The target is the dinitrogenase iron-molybdenum cofactor biosynthesis protein from Bacillota.

Target sequence: MLIAVSAFGKNQDSEVNPRLGRCEYFVLYDTDTDKYSSIDNTGRFSQGAAGIATASLLSNQKVQVVITGNIGPNAYTALEAAGIEVFTGAKGTAQDVIKDYQKDLLSKANAPNVGPHGR

Starting nanobody, numbered sequentially along the chain: QVQLVESGGALVQPGGSLRLSCAASGFKGGIILARWYRQAPGKEREWVAGMNYQKNKTSYEDSVKGRFTISRDDARNTVYLQMNSLKPEDTAVYYCNVINADNYWGQGTQVTVSS

Backbone model:
Amino acid sequence: MLIAVSAFGKNQDSEVNPRLGRCEYFVLYDTDTDKYSSIDNTGRFSQGAAGIATASLLSNQKVQVVITGNIGPNAYTALEAAGIEVFTGAKGTAQDVIKDYQKDLLSKANAPNVGPHGR
Amino acid sequence: QVQLVESGGALVQPGGSLRLSCAASGFKGGIILARWYRQAPGKEREWVAGMNYQKNKTSYEDSVKGRFTISRDDARNTVYLQMNSLKPEDTAVYYCNVINADNYWGQGTQVTVSS
């Protein structure tokens, strides 16, 4: 399965960016091949709808799990509708938080954990 | 003003036991996650153990599972790593990593396992 981490950079040593919709990159980890890759978060440029655009980007990449610091209500609703599980409160490098996820040490989001920012 | 202080590292013979402590002070809000890492000379830092405070869930790297136990004392705001059946391969500097609103690291404590 494919796991995405909201990140400031492109590689496994990049720090988690806590802002899902406005992060620069998603670091991708494929659990079947044990390989890292990345994509640019082009959704961050969407005016007023970055969370929704980001959810569409991740859905098109067939991402099944997203790891981030915070999630707002628009992104949460869009990711839930796409069947993408969200884990929040993540800090460290992309590889640190992927390890946390794989060891069941992260908390799954069942609701947004921040209000709509920028509104 | 936030500080993490590890202690308990020592020289010990194979088969011995140590308890590492990581005392946290100056934190605003509760701890969300604690991790222990180690780094041997010339090697990359490796994850050893972790604990999610809300789920009360612990997990371990395979090579230490059954020998090491992560635990906490909320009254003292301290994280522990109990290390039993120590092997020479466990020789490393051990680092405490604690997450709340931010991401904090201790200075490290040296564990040496040698006959």

Every structure and every effect on binding described here is a computed prediction, not a measurement.

## Trial 1: position 103

Following the substitution of asparagine 103 to glutamine in the binder's CDR3, the complex is predicted to be more stable. Both amides rest against target Lys91, so no new partner explains the gain, though the extra methylene may allow a more comfortable fit. This variant becomes the incumbent.

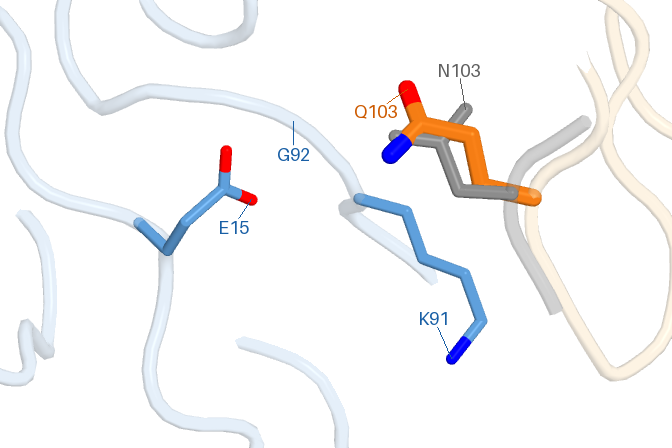
Asparagine 103 to glutamine beside target Glu15, Lys91 and Gly92, with the old side chain gray, the new one orange and target residues blue. Here and below, any dashes link polar atoms that lie close in one sampled model; the text counts only contacts that most of the models share.

## Trial 2: positions 35, 99 and 100

Applied to the incumbent, arginine 35 to proline, isoleucine 99 to leucine and asparagine 100 to valine are predicted to disfavor binding strongly. No reliable pose emerges. In the incumbent, Arg35 of CDR1 hydrogen-bonds to the backbone of target Lys91 and forms a salt bridge with target Asp100. Proline can do neither, although the CDR3 substitutions may also contribute.

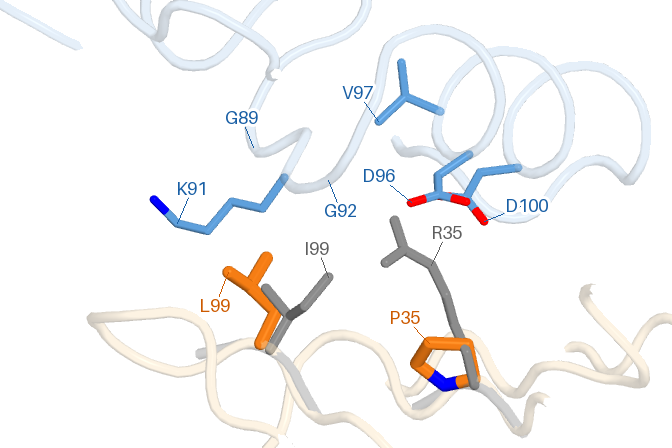
Arginine 35 to proline and isoleucine 99 to leucine, overlaid on the earlier pose near target Lys91 and Asp100.

## Trial 3: positions 29, 32, 54 and 102

With glycine 29 to serine, isoleucine 32 to tyrosine, glutamine 54 to glutamate and aspartate 102 to serine, the predicted binding outlook is positive. Ile32 in CDR1 has no steady partner, whereas tyrosine hydrogen-bonds to the target backbone at Thr88 and Ser107 and lies against Gly89, Leu106 and Ser107. Framework Arg45 also gains a salt bridge with target Asp96.

Binder position 54 keeps its hydrogen bond to target Ser107, while 29 and 102 make little or no contact. The tyrosine is the likeliest contributor, but it is not isolated. All four substitutions carry forward.

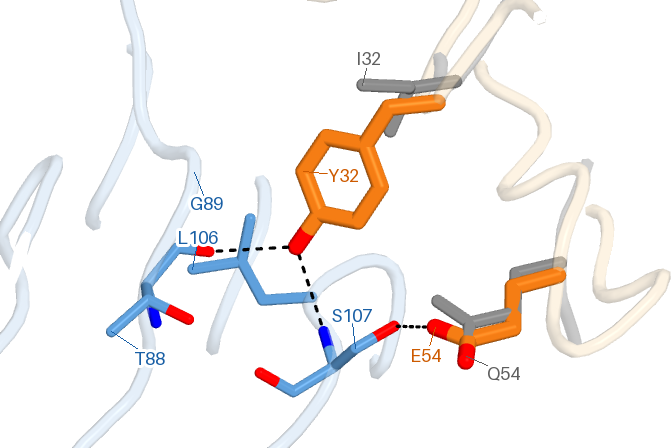
Isoleucine 32 to tyrosine and glutamine 54 to glutamate, with target Thr88, Gly89, Leu106 and Ser107.

## Trial 4: positions 32, 102 and 103

Against the incumbent, the combination of tyrosine 32 to isoleucine, serine 102 to aspartate and glutamine 103 to asparagine is expected to lose on binding. These reversions remove the tyrosine's hydrogen bonds and packing and undo the first trial's substitution. Either could account for the loss, and the incumbent stays.

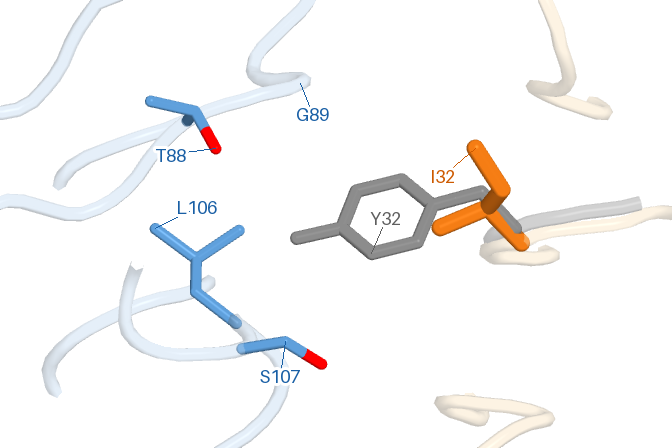
Tyrosine 32 to isoleucine beside target Thr88, Gly89, Leu106 and Ser107.

## Trial 5: positions 54, 57 and 59

The CDR2 variant with glutamate 54 to aspartate, lysine 57 to histidine and serine 59 to aspartate shows a loss in computed affinity. Asp54 trades the hydrogen bond to target Ser107 for a salt bridge with target Arg119. Asp59 loses serine's bond to the backbone of target Lys103 and its packing against target Leu105, while His57 picks up a bond to that same backbone. The new contacts apparently do not repay the old.

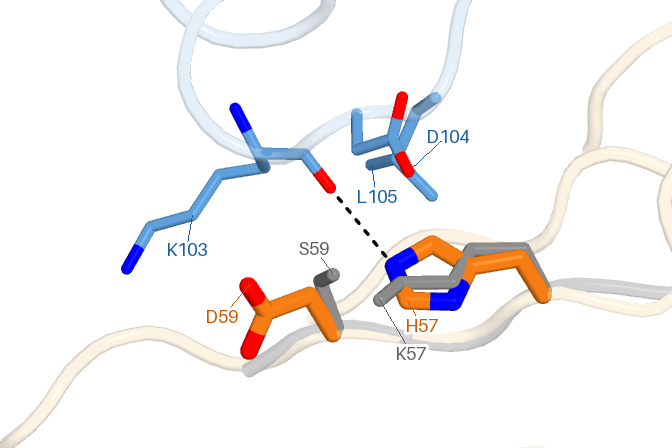
Lysine 57 to histidine and serine 59 to aspartate, with target Lys103, Asp104 and Leu105.

## Trial 6: positions 35, 51, 102 and 103

The modelled effect of arginine 35 to threonine, methionine 51 to glutamate, serine 102 to asparagine and glutamine 103 to glutamate is very unfavorable for binding. The nanobody cannot be placed with confidence. Threonine cannot replace the salt bridge to target Asp100, and two added carboxylates may suit this aspartate-rich site poorly.

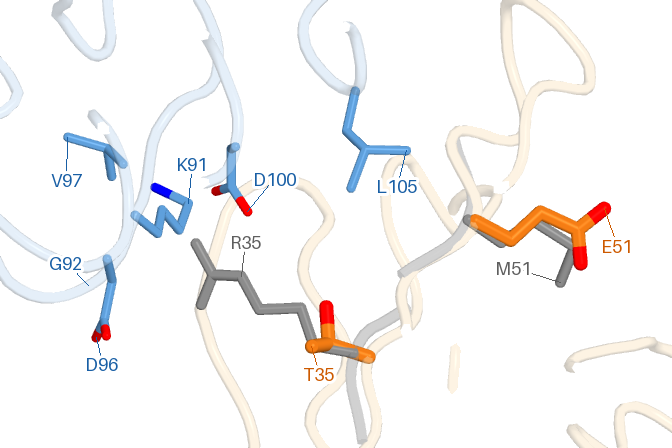
Arginine 35 to threonine and methionine 51 to glutamate, overlaid on the earlier pose near target Asp100 and Leu105.

## Trial 7: positions 52, 59, 100 and 102

Following asparagine 52 to methionine, serine 59 to aspartate, asparagine 100 to tyrosine and serine 102 to arginine, the predicted complex is far less stable. Its geometry is uncertain. The incumbent's Asn52 hydrogen-bonds to target Ser107 and the backbone of target Leu105. Methionine cannot reproduce that pattern, and with Ser59 also gone, CDR2 plausibly loses its hold on this loop.

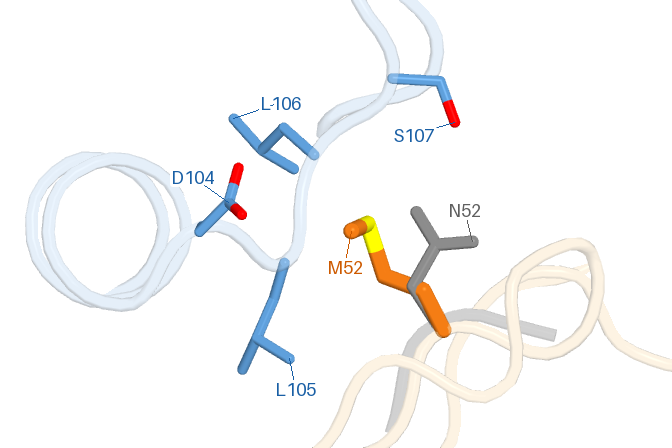
Asparagine 52 to methionine, overlaid on the earlier pose near target Leu105 and Ser107.

## Trial 8: positions 35, 50 and 57

Applied together, arginine 35 to leucine, glycine 50 to aspartate and lysine 57 to tyrosine heavily disfavor modelled binding. Without a dependable pose, the reasons are inferred. Leucine offers no charge to target Asp100, and aspartate adds a carboxylate where the binder's Gly50 just grazes the hydrophobic Leu105 of the target.

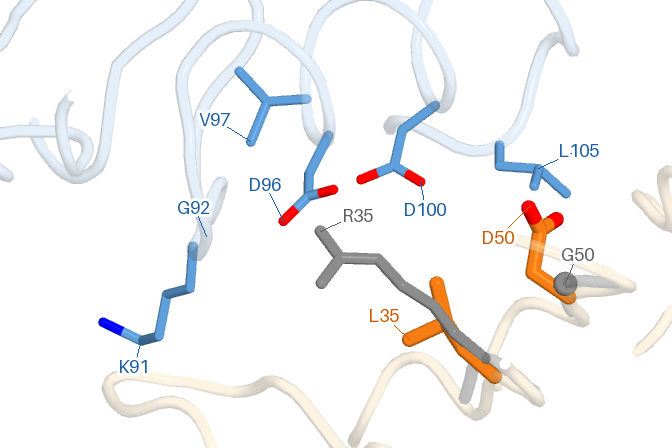
Arginine 35 to leucine and glycine 50 to aspartate, overlaid on the earlier pose near target Asp100 and Leu105.

## Trial 9: positions 35, 50 and 52

For arginine 35 to histidine, glycine 50 to histidine and asparagine 52 to aspartate, the computed binding outlook is strongly negative. No convincing complex results. Histidine is shorter than arginine and mostly neutral, so it probably partners target Asp100 poorly. Aspartate keeps asparagine's shape but cannot donate a hydrogen bond to the target backbone.

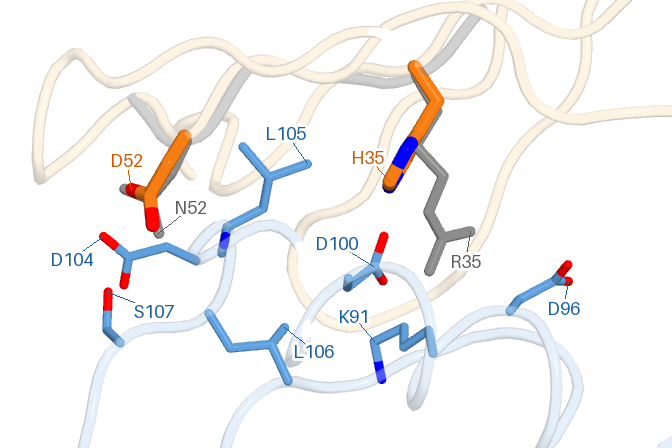
Arginine 35 to histidine and asparagine 52 to aspartate, overlaid on the earlier pose near target Asp100, Leu105 and Ser107.

## Trial 10: positions 35, 55 and 59

Against the incumbent, arginine 35 to glutamine, lysine 55 to threonine and serine 59 to valine are expected to lose badly on binding. The pose is unresolved. The incumbent's Lys55 pairs with target Asp104 and bonds to the target backbone at Asp104 and Leu106. This variant thus gives up two salt-bridging charges and a hydrogen-bonding hydroxyl at once, and their costs cannot be separated.

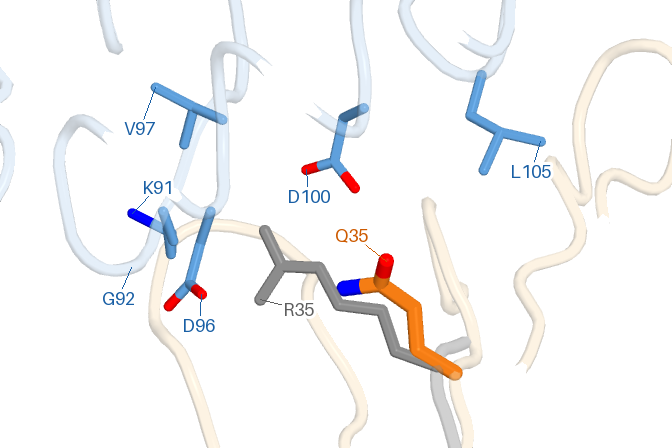
Arginine 35 to glutamine, overlaid on the earlier pose near target Lys91 and Asp100.

## Trial 11: positions 35, 99 and 103

The variant carrying arginine 35 to lysine, isoleucine 99 to leucine and glutamine 103 to glutamate loses predicted affinity. Lysine keeps the salt bridge to target Asp100 but not the bond to the backbone of target Lys91, suggesting that arginine's branched guanidinium serves both partners better. Both CDR3 replacements still lean on that target lysine. In the framework, Tyr37 loses its bond to target Asp96, and Trp47 its contact with target Lys99.

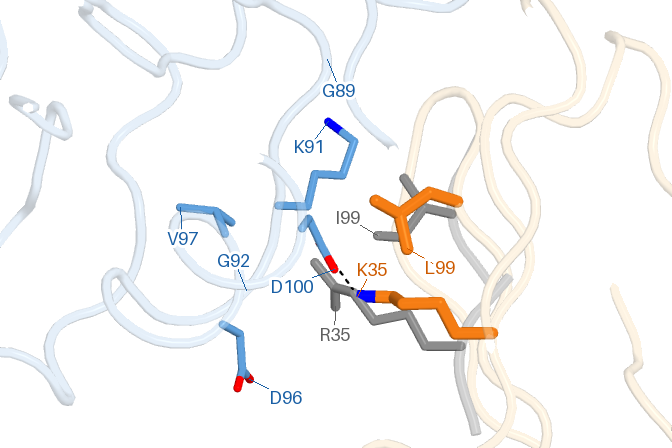
Arginine 35 to lysine and isoleucine 99 to leucine, with target Lys91, Asp96 and Asp100.

## Trial 12: positions 33, 50 and 101

The computed effect of leucine 33 to arginine, glycine 50 to tryptophan and alanine 101 to glutamine is sharply unfavorable for binding. The binder finds no well-defined placement. Its Leu33 and Gly50 only brush target Leu105 in the incumbent, but light contact need not mean spare room, and larger side chains may crowd the interface.

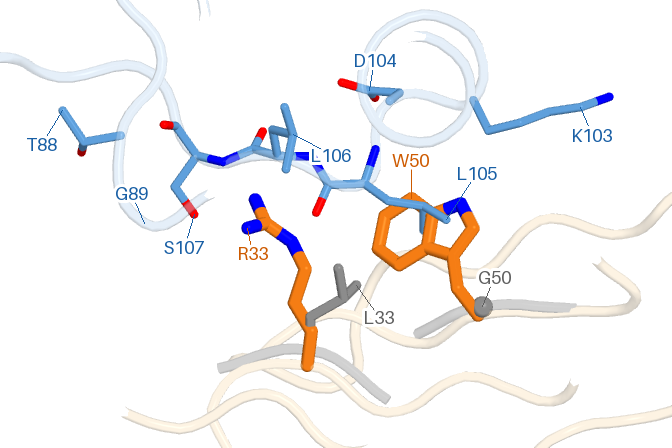
Leucine 33 to arginine and glycine 50 to tryptophan, overlaid on the earlier pose near target Lys103 through Ser107.

## Trial 13: position 99

Following isoleucine 99 to lysine alone, the complex is predicted to be much less stable. Here a single substitution is enough to leave the pose in doubt. Binder Ile99 lies against target Lys91, so the likely problem is exchanging a hydrophobic surface for a positive charge beside another positive charge.

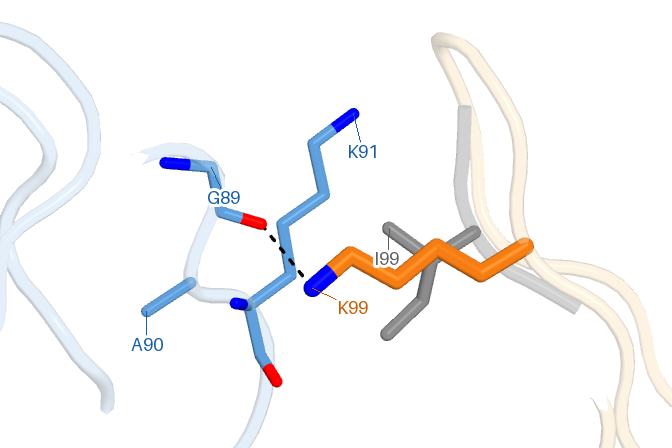
Isoleucine 99 to lysine beside target Gly89, Ala90 and Lys91.

## Trial 14: positions 32, 52 and 102

Applied to the incumbent, tyrosine 32 to phenylalanine, asparagine 52 to methionine and serine 102 to glycine strongly disfavor predicted binding. Phe32, lacking the hydroxyl, makes no lasting contact, and Met52 merely rests on target Ser107. The pose shifts, and binder Lys55 loses its bonds to target Asp104 and Leu106. The polar groups at 32 and 52 may help hold the wider interface in register.

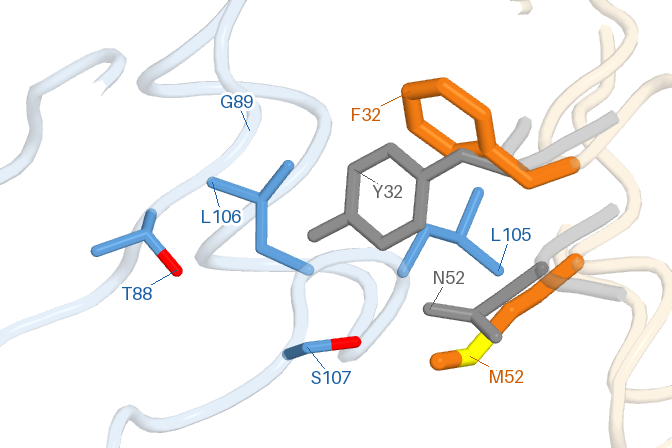
Tyrosine 32 to phenylalanine and asparagine 52 to methionine, with target Thr88, Leu105 and Ser107.

## Trial 15: positions 33, 54, 59 and 100

With leucine 33 to histidine, glutamate 54 to alanine, serine 59 to glutamate and asparagine 100 to glutamine, the modelled binding outlook is very poor. There is no trustworthy structure to inspect. Alanine cannot keep a side-chain bond to target Ser107, and glutamate may be too large for serine's place against target Lys103 and Leu105.

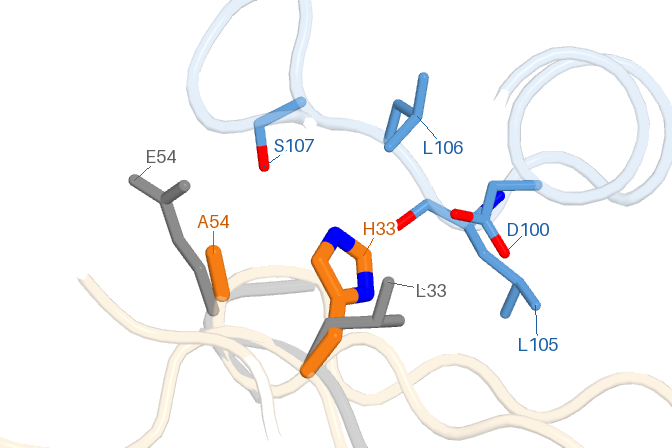
Leucine 33 to histidine and glutamate 54 to alanine, overlaid on the earlier pose near target Leu105 and Ser107.

## Trial 16: positions 32, 33 and 54

Against the incumbent, tyrosine 32 to isoleucine, leucine 33 to proline and glutamate 54 to leucine are predicted to lose on binding by a wide margin. No clear binding mode remains. Two hydrogen-bond partners of target Ser107 become hydrocarbon, and proline may also distort the CDR1 backbone leading into Arg35.

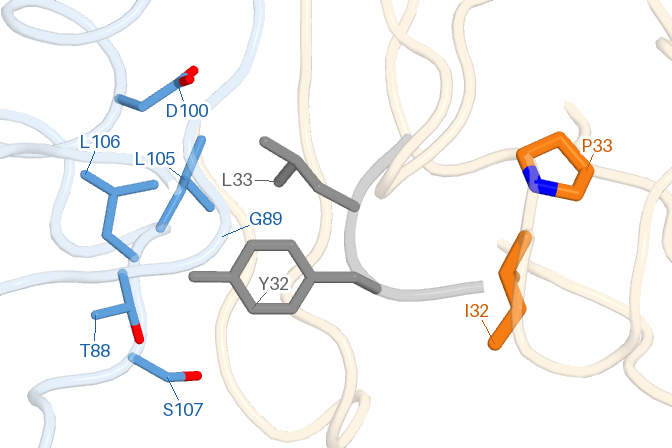
Tyrosine 32 to isoleucine and leucine 33 to proline, overlaid on the earlier pose near target Thr88, Leu105 and Ser107.

## Trial 17: position 102

The variant with serine 102 to aspartate shows essentially no change in computed affinity. Either residue only skims target Lys91, and the carboxylate forms no salt bridge with it. This suggests that position 102 matters little in trials 3 and 4. The incumbent keeps its serine.

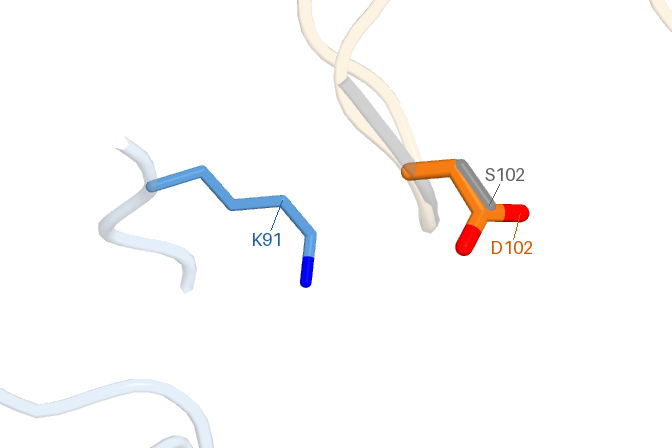
Serine 102 to aspartate beside target Lys91.

## Trial 18: positions 35, 57 and 99

The predicted effect of arginine 35 to asparagine, lysine 57 to arginine and isoleucine 99 to phenylalanine is highly unfavorable for binding. The complex is poorly defined. Asparagine is neutral and probably too short to span target Lys91 and Asp100. The bulkier binder residues at 57 and 99 may also fit badly against target Asp104 and Lys91, respectively.

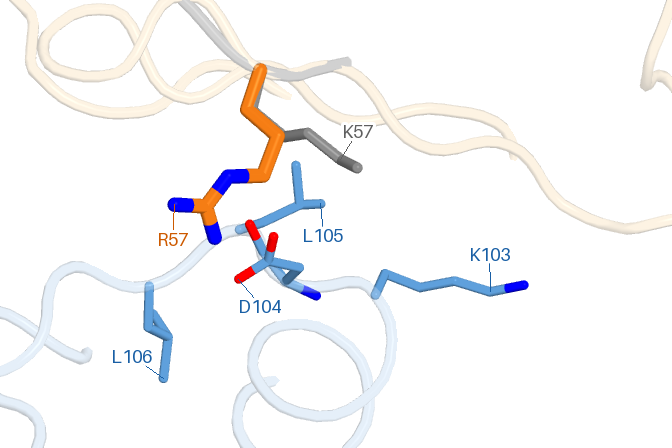
Lysine 57 to arginine, overlaid on the earlier pose near target Lys103 through Leu106.

## Trial 19: positions 30, 56 and 101

Following glycine 30 to asparagine, asparagine 56 to glycine and alanine 101 to lysine, the modelled complex is more stable. The contacts do not explain why. Binder positions 30 and 56 have no consistent partner before or after, and 101 bonds to target Lys91 through its own backbone with either side chain. All three substitutions are kept.

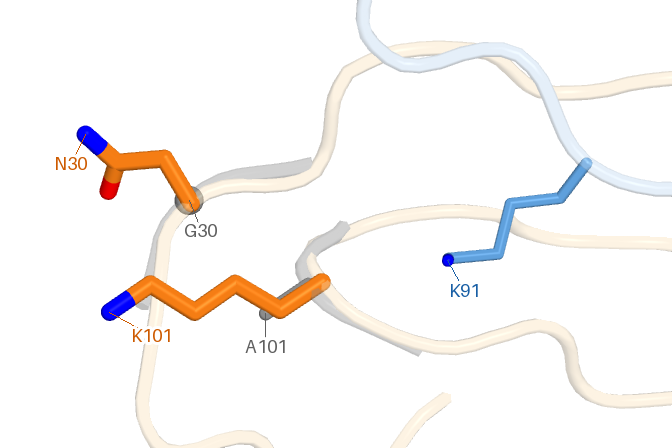
Alanine 101 to lysine and glycine 30 to asparagine, with target Lys91.

## The resulting design

The best design overall combines the substitutions of trials 1, 3 and 19. It is predicted to bind far better than the starting nanobody, with a confidently modelled interface.

Final sequence: QVQLVESGGALVQPGGSLRLSCAASGFKSNIYLARWYRQAPGKEREWVAGMNYEKGKTSYEDSVKGRFTISRDDARNTVYLQMNSLKPEDTAVYYCNVINKSQYWGQGTQVTVSS

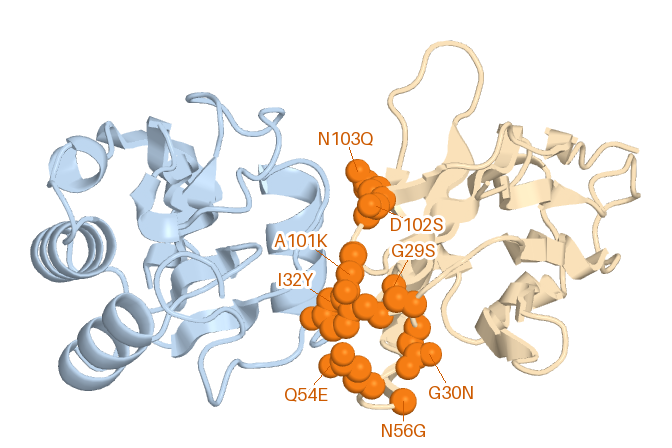
The whole final complex, with the target pale blue, the binder pale orange and side chains that differ from the start as orange spheres.

## What this target wants from a binder

The predictions favor a binder that hydrogen-bonds to the target's exposed backbone, at Thr88, Lys91 and from Lys103 to Ser107, while pairing positive charges with its Asp96, Asp100 and Asp104.

In CDR1, that means arginine at 35, which combines a salt bridge with a backbone bond, and tyrosine at 32, which offers both a ring and a hydroxyl. Every variant replacing either fares worse, though always alongside other substitutions. In CDR2, the favored set is a neutral amide at Asn52, a hydrogen-bonding glutamate or glutamine at 54, lysines at 55 and 57, and a small hydroxyl at Ser59. The framework takes part too, with Tyr37 and Arg45 engaging target Asp96, Trp47 lying against target Lys99 and Lys103, and the Tyr60 backbone bonding to the latter.

CDR3 gathers around target Lys91, and single substitutions give the clearest evidence here: the predictions prefer glutamine to asparagine at binder position 103, strongly prefer isoleucine to lysine at 99, and accept serine or aspartate at 102. Lysine is tolerated at 101, where the contact runs through the backbone.

Beyond lysine at 99, the combined substitutions argue more tentatively against adding bulk at binder Gly50, disturbing Leu33, placing an acid at 59, or exchanging the hydrogen-bonding side chains of CDR1 and CDR2 for hydrophobic ones.